# Mutations in a minibinder against a DUF465 domain-containing protein

The starting design is a helical minibinder of 86 residues, modelled against a DUF465 domain-containing protein from Sphingomonadales.

Target sequence: MSEHGQDLHSLFPQATDRLHDLKLNDAHFRTLADRYHALLGEITPIEDGTAPASDERLEDLKKQRLALLDQIGTLIAAEPA

Starting design: SRRIRRLRRRIRRLIRRIRRLIAAGADEDEIRRLISRLFELIFDFAQAKGLESKFLEFLMKNRGNLTPEQKVDAAANEFIQLESIQ

This is the structural model for those sequences.
Amino acid sequence: MSEHGQDLHSLFPQATDRLHDLKLNDAHFRTLADRYHALLGEITPIEDGTAPASDERLEDLKKQRLALLDQIGTLIAAEPA
Amino acid sequence: SRRIRRLRRRIRRLIRRIRRLIAAGADEDEIRRLISRLFELIFDFAQAKGLESKFLEFLMKNRGNLTPEQKVDAAANEFIQLESIQ
């Protein structure tokens, strides 16, 4: 598994062209992608043991992560406007 | 591995708990919260096995108007499929 196994192209491997188009043309997608990346930056150090967090905090971050992936998946599936 | 075994036990325990609460007619908000927790645990399980994309395909295909029992059953079936790979 690659170090970036949680990047959006790895998570949606059949949507490479769509993700490229969304990145270039959809400001809402860019906002969601930025938030997803920021969440990974918070979750990874907690799981690696390099940053402290309560169990409740980590669970909340993971709920947000899955919610963002759901929203991103919706944009991937939607037709361009 | 120890993480995968721990997650498997937690997932199975949570599925049983949610099913018992549904059968007992428990509070819908609590059931919805526990189903959300179930989905995050199964994602962590998929991630530990390198199968995140498979779980996300399941999530996208199962976004319709499902009852809580249907969501739990679909999640349990996906978990069994994830367990069977590798």

The binder sits against the target mainly through its second and third helices. Its Phe43, Leu56 and Leu59 cover a nonpolar patch formed by target Leu11, Phe12, Leu66 and Leu69. Around this patch, binder Arg3 pairs with target Glu47, Arg37 with target Glu59, Asp44 with target Lys62 and Arg65, and Arg63 with target Asp70.

All structures and binding outcomes here are computed, and none has been tested by experiment. Each mutant is made from and compared with the working design, the best so far. Mutated positions always belong to the binder.

## Glutamate 40 to aspartate

Binding under glutamate 40 to aspartate is predicted to be impaired. Glu40, in the second helix, rests against target Lys63, though close to the like charge of target Glu59. Aspartate only grazes these residues, which suggests it is too short. Glu40 stays.

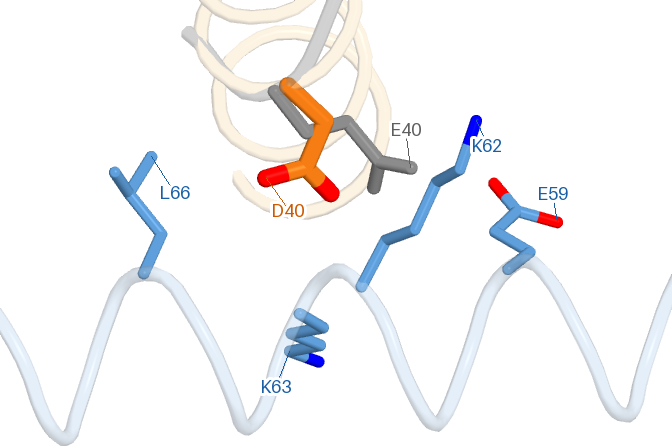
Glutamate 40 to aspartate beside target Glu59, Lys62, Lys63 and Leu66, with the old side chain gray, the new one orange and target residues blue. Each close-up shows one of several predicted models, with close polar atoms joined by dashes; the text goes by what most predictions agree on, which may be fewer bonds.

## Glutamine 47 to isoleucine

The glutamine 47 to isoleucine mutant shows greatly improved predicted binding. In the second helix, Gln47 lies against target Gln6 and hydrogen bonds to it. Isoleucine keeps the packing without the bond, so a nonpolar surface appears to be worth more here. This mutant becomes the working design.

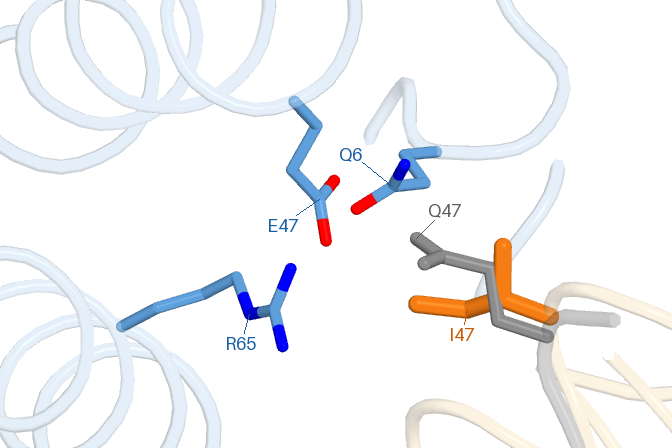
Glutamine 47 to isoleucine, with target Gln6, Glu47 and Arg65.

## Glutamate 52 to glutamine

In terms of predicted binding, glutamate 52 to glutamine is an improvement. Both side chains reach from the third helix to target Leu11, but the amide, which can donate a hydrogen bond, also engages the backbone of target Gly5. That bond and the removal of charge beside a leucine plausibly explain the gain. Binder Phe43 also picks up Leu11. Gln52 is carried forward.

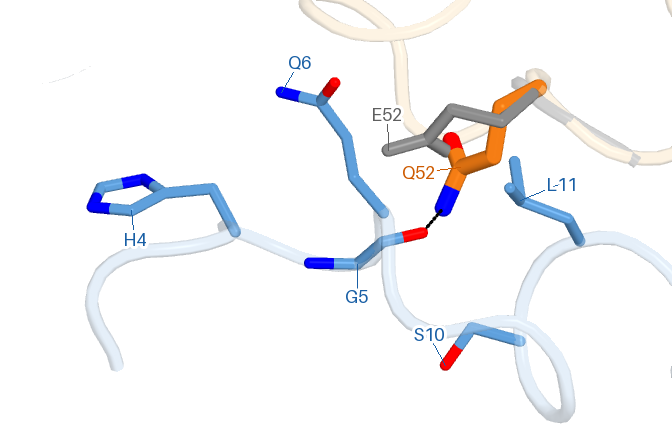
Glutamate 52 to glutamine, with target Gly5 and Leu11.

## Glutamate 40 to histidine

Binding under glutamate 40 to histidine is expected to be preserved. In the working design, Glu40 now lies along target Lys62 and Lys63 and hydrogen bonds to the latter's backbone. Histidine loses that bond but keeps the packing and removes the like charge beside target Glu59, effects that may cancel. Glu40 is retained.

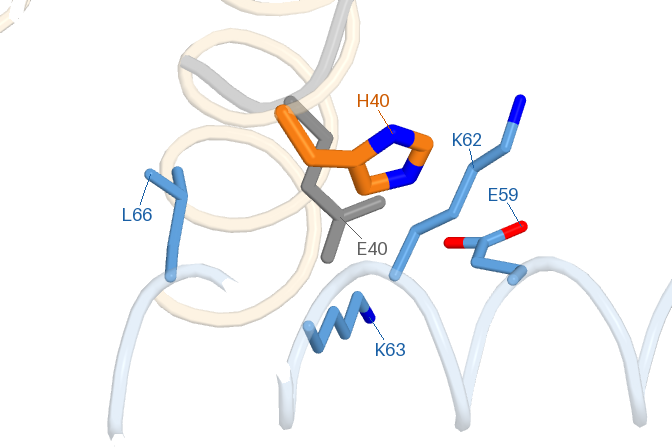
Glutamate 40 to histidine, with target Glu59, Lys62 and Lys63.

## Glutamine 52 to phenylalanine

The glutamine 52 to phenylalanine mutant shows sharply reduced predicted binding and cannot be placed reliably on the target. The ring cannot reproduce glutamine's hydrogen bond to target Gly5 and may be too bulky beside target Leu11. Gln52 stays.

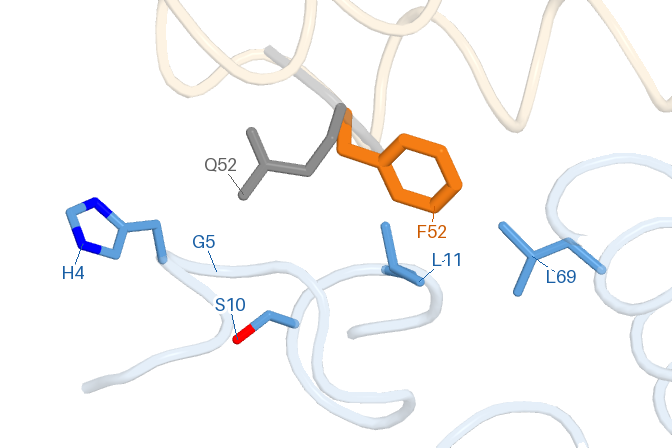
Glutamine 52 to phenylalanine, laid onto the working design's pose near target Gly5 and Leu11.

## Glutamate 40 to arginine

For predicted binding, glutamate 40 to arginine is a large step backward. Arginine gains a salt bridge with target Glu59 but loses the backbone bond to target Lys63, while binder Phe43 slips off target Leu11. A positive charge against target Lys62 and Lys63 probably costs more than the bridge returns. The mutation is dropped.

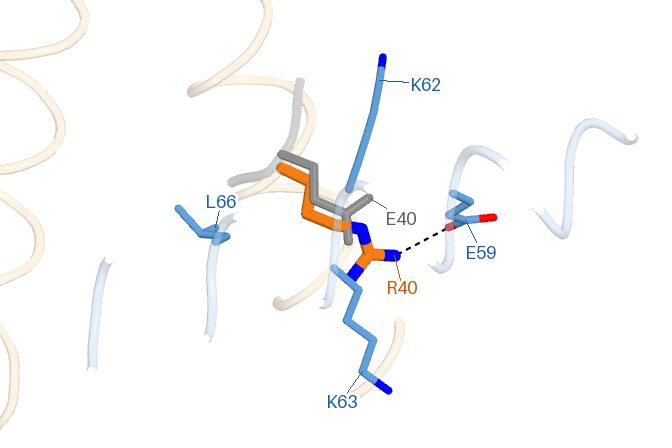
Glutamate 40 to arginine, with target Glu59, Lys62 and Lys63.

## Arginine 37 to glutamate, glutamate 40 to aspartate, isoleucine 47 to glutamate and methionine 60 to alanine

Binding under these four mutations is predicted to be severely impaired, and no dependable complex emerges. They reverse the charge facing target Glu59, shorten position 40, put an acid beside target Gln6 and trim away the methionine covering target Asp70 and Gly73. Any could contribute, and none is kept.

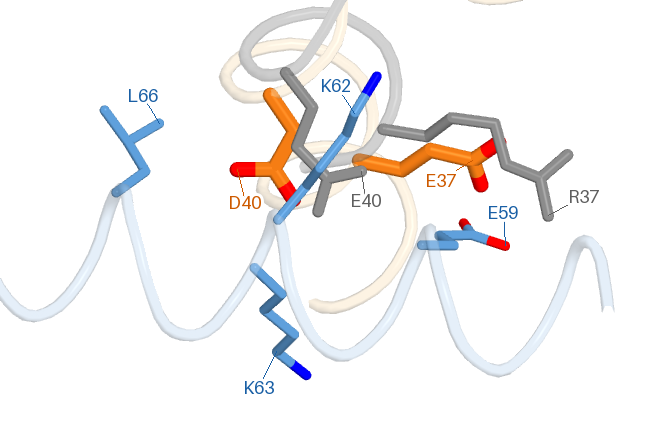
Glutamate 40 to aspartate and arginine 37 to glutamate, with target Glu59, Lys62 and Lys63.

## Isoleucine 47 to glutamate

On its own, isoleucine 47 to glutamate gives greatly reduced predicted binding. Glutamate still lies against target Gln6, so the contacts do not explain the loss. Partly burying a charge may be costly, consistent with isoleucine's advantage over polar glutamine. Ile47 remains.

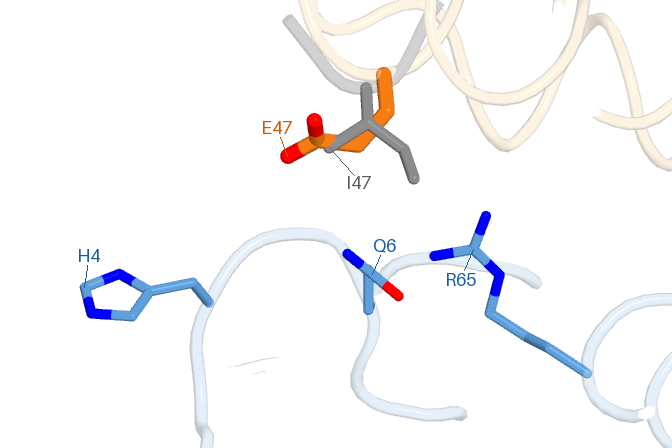
Isoleucine 47 to glutamate, with target His4, Gln6 and Arg65.

## Phenylalanine 39 to tryptophan

In terms of predicted binding, phenylalanine 39 to tryptophan is neither a gain nor a loss. Either ring only brushes target Leu66 from the second helix, so the extra bulk apparently finds nothing to cover. Phe39 stays.

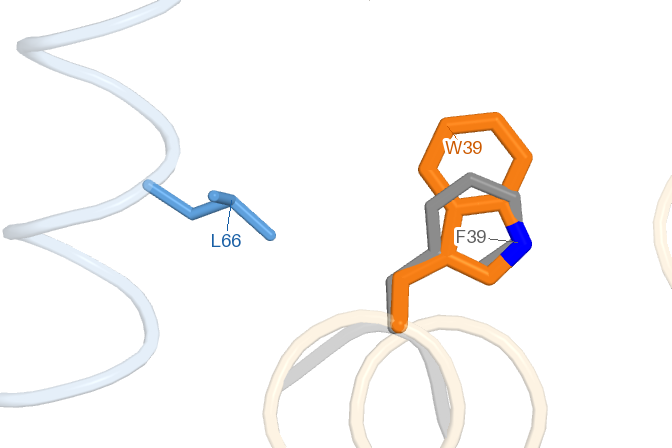
Phenylalanine 39 to tryptophan, with target Leu66.

## Aspartate 44 to isoleucine

Binding under aspartate 44 to isoleucine is predicted to be badly impaired, leaving the binder's placement uncertain. Asp44, in the second helix, forms salt bridges with target Lys62 and Arg65. Isoleucine cannot pair with either, which probably outweighs any relief of repulsion from target Glu47. Asp44 is retained.

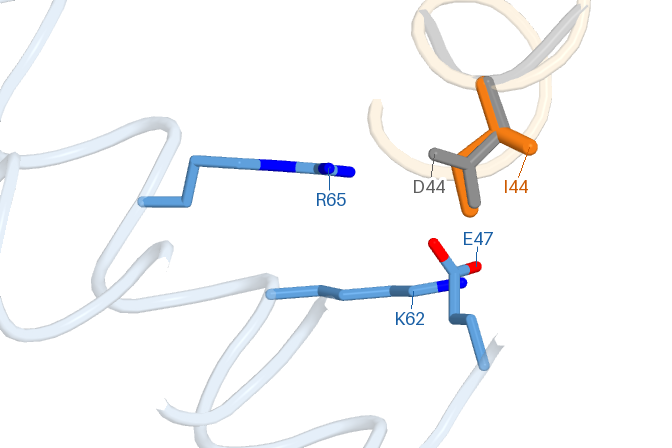
Aspartate 44 to isoleucine, laid onto the working design's pose near target Glu47, Lys62 and Arg65.

## Arginine 37 to lysine, phenylalanine 39 to methionine, serine 53 to lysine and phenylalanine 55 to leucine

This mutant shows much weaker predicted binding. Lys37 fails to keep the salt bridge with target Glu59, and Leu55 loses the phenylalanine's faint contact with target Leu66. Met39 still skims Leu66, and Lys53, like serine, meets target Pro13. Binder Phe43 also leaves target Leu11. The loss cannot be assigned to one mutation, and all are discarded.

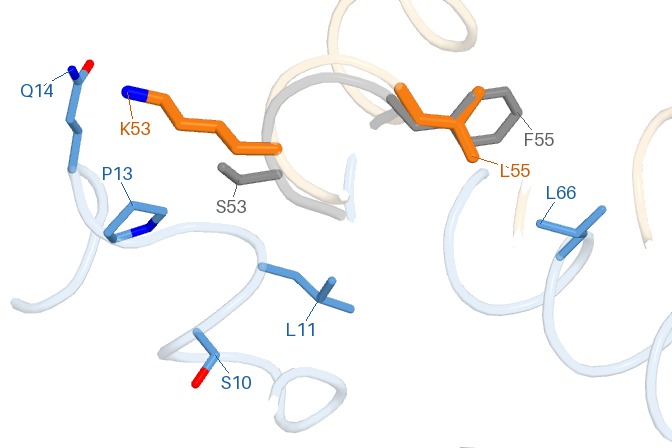
Serine 53 to lysine and phenylalanine 55 to leucine, with target Leu11, Pro13 and Leu66.

## Arginine 3 to proline, arginine 37 to glutamine, phenylalanine 39 to tyrosine and phenylalanine 55 to histidine

For predicted binding, this combination is a major step backward, with no trustworthy placement. It removes the arginines paired with target Glu47 and Glu59 and makes the rings near target Leu66 more polar. Proline may also disturb the first helix. These effects cannot be separated, and the working design stands.

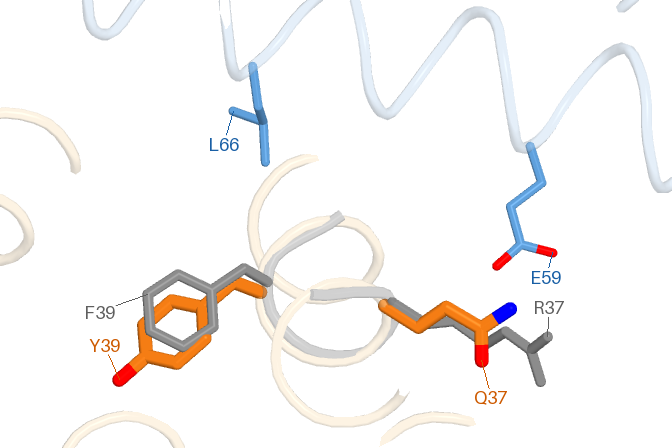
Arginine 37 to glutamine and phenylalanine 39 to tyrosine, laid onto the working design's pose near target Glu59 and Leu66.

## Leucine 56 to lysine

Binding under leucine 56 to lysine is predicted to be strongly impaired, and the modelled complex is unreliable. Leu56 projects from the third helix onto target Leu11, Phe12 and Leu69. Lysine would presumably bury a charge there without a partner. The mutation is not adopted.

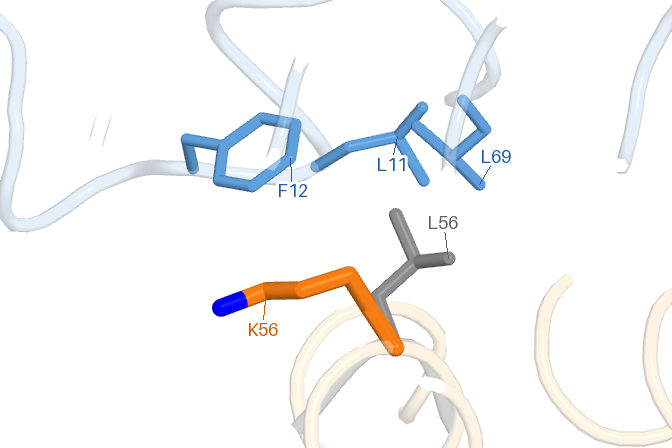
Leucine 56 to lysine, with target Leu11, Phe12 and Leu69.

## Serine 36 to tyrosine

The serine 36 to tyrosine mutant shows reduced predicted binding. Ser36, in the second helix, hardly reaches target Lys63, whereas tyrosine presses against both Lys63 and Leu66. The added contact does not explain the decline, although crowding is possible. Ser36 stays.

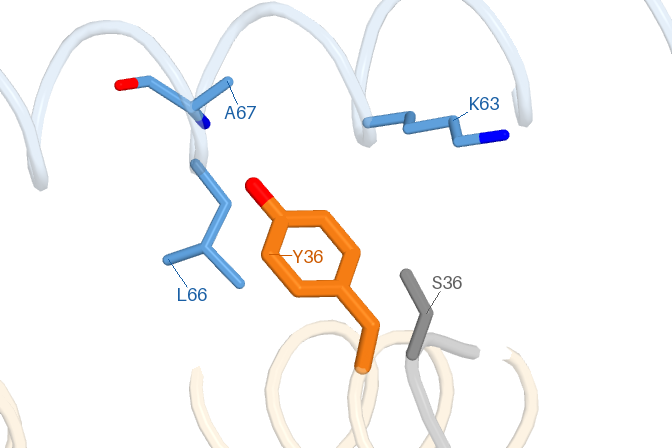
Serine 36 to tyrosine, with target Lys63, Leu66 and Ala67.

## Arginine 3 to glutamate, arginine 37 to glutamate, isoleucine 47 to glutamine and glutamate 83 to isoleucine

In terms of predicted binding, this set is a large step backward. Glu3 loses the salt bridge to target Glu47, and Glu37 confronts target Glu59 with a like charge. Gln47 still meets target Gln6 but undoes an earlier gain, while position 83, in the fourth helix, makes no lasting target contact either way. The first three are the likelier causes, and none of the four is kept.

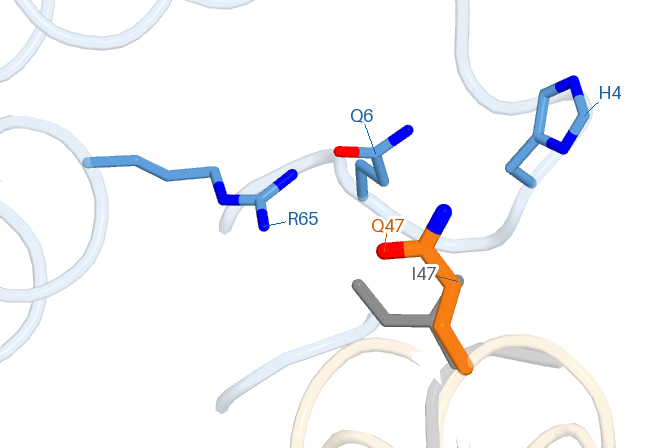
Isoleucine 47 to glutamine, with target His4, Gln6 and Arg65.

## Arginine 33 to aspartate, serine 53 to alanine, leucine 56 to methionine and leucine 59 to arginine

Binding under these four mutations is predicted to be improved. Arg33, in the second helix, scarcely met target Lys63, but aspartate forms a salt bridge with it. In the third helix, Arg59 trades leucine's marginal contact with target Leu66 for a salt bridge to target Asp70, while binder Arg63 loses its own. Ala53 keeps the contact with target Pro13, and Met56 those with target Leu11, Phe12 and Leu69. Better charge matching is a plausible explanation, though no mutation is isolated. All four enter the working design.

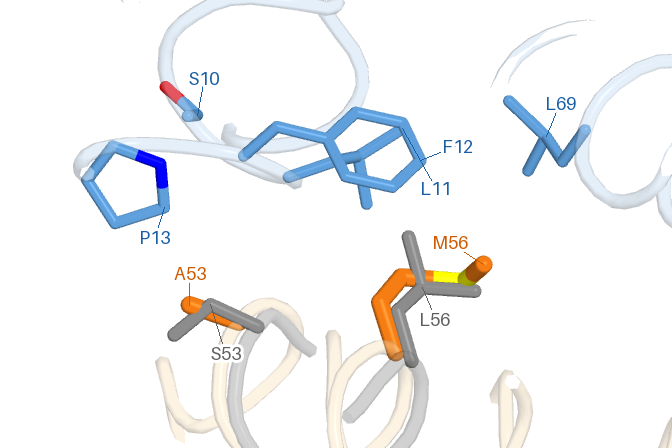
Leucine 56 to methionine and serine 53 to alanine, with target Leu11, Phe12, Pro13 and Leu69.

## Isoleucine 47 to valine

The isoleucine 47 to valine mutant shows essentially unchanged predicted binding. Valine still rests against target Gln6, which binder Phe43 now also reaches. Either branched, nonpolar side chain seems sufficient, and Ile47 is retained.

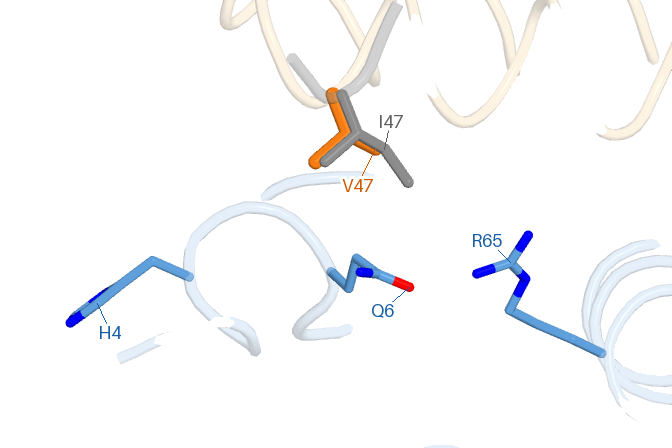
Isoleucine 47 to valine, with target His4, Gln6 and Arg65.

## Alanine 53 to leucine

For predicted binding, alanine 53 to leucine is a step backward. Both residues touch target Pro13, but with leucine the surrounding contacts shift: binder Met60 gains target Phe12, while binder Phe43 loses target Leu11. The larger side chain may nudge the binder out of position. Ala53 stays.

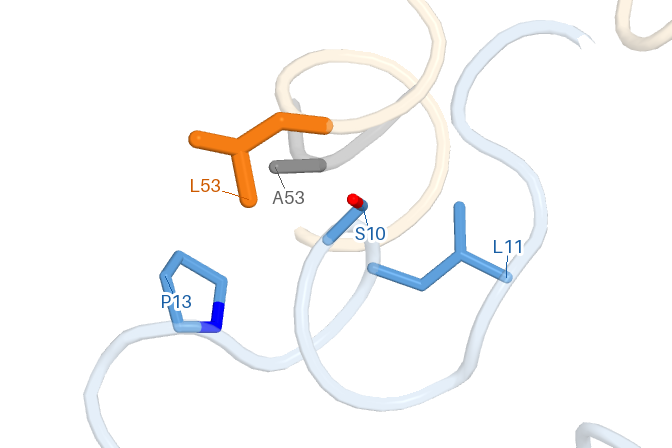
Alanine 53 to leucine, with target Ser10, Leu11 and Pro13.

## Arginine 59 to tyrosine

Binding under arginine 59 to tyrosine is expected to be preserved. Tyrosine replaces the salt bridge to target Asp70 with a hydrogen bond and lies against both Asp70 and target Leu66. Binder Arg63 resumes its bridge to Asp70, which probably helps compensate. Arg59 is retained.

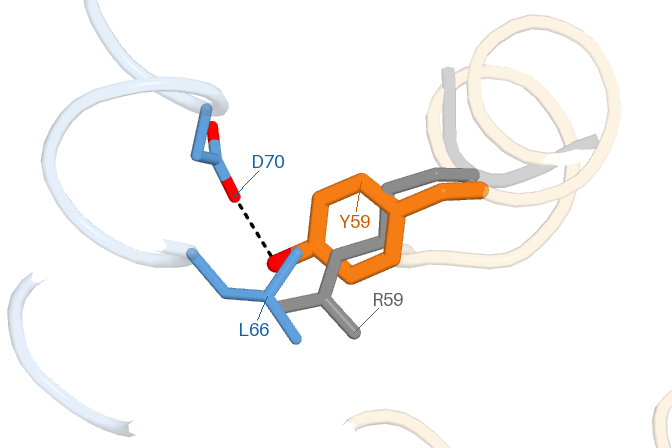
Arginine 59 to tyrosine, with target Leu66 and Asp70.

## The final design and what the target favors

The best design carries arginine 33 to aspartate, glutamine 47 to isoleucine, glutamate 52 to glutamine, serine 53 to alanine, leucine 56 to methionine and leucine 59 to arginine. Its interface is modelled with confidence, and its predicted binding is far better than that of the starting design.

Final design: SRRIRRLRRRIRRLIRRIRRLIAAGADEDEIRDLISRLFELIFDFAIAKGLQAKFMEFRMKNRGNLTPEQKVDAAANEFIQLESIQ

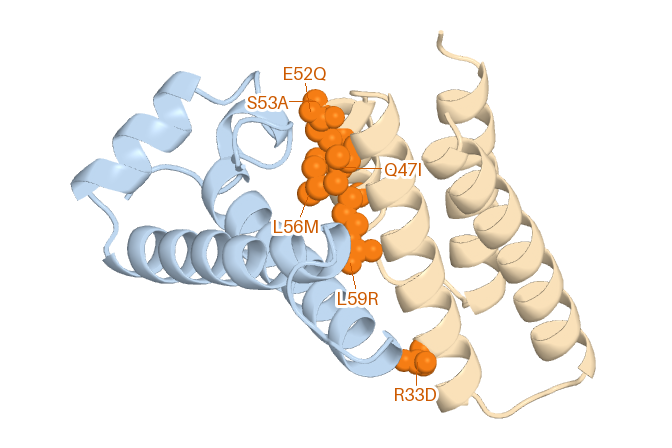
The final complex, with the target pale blue, the binder pale orange and side chains that differ from the start as orange spheres.

The predictions favor a nonpolar center, with binder Phe43 and a methionine or leucine at 56 covering the target's patch of Leu11, Phe12, Leu66 and Leu69. Along the target's N-terminal segment, they favor isoleucine or valine at 47 against Gln6, glutamine at 52 for the Gly5 backbone, and a small residue at 53 beside Pro13.

Around this center, they favor complementary polar groups: aspartate at 44 for target Lys62 and Arg65, glutamate or histidine at 40 along the target's lysines, and arginine or tyrosine at 59 for target Asp70. Binder Arg3, Asp33 and Arg37 also meet opposite charges, although they were only changed in combinations.

The predictions disfavor lysine at 56, glutamate at 47, aspartate or arginine at 40, a nonpolar replacement for Asp44, and added bulk at 36, 52 or 53. An extra contact is not enough in itself, and the side chain's size and charge must also suit its neighbors on the target.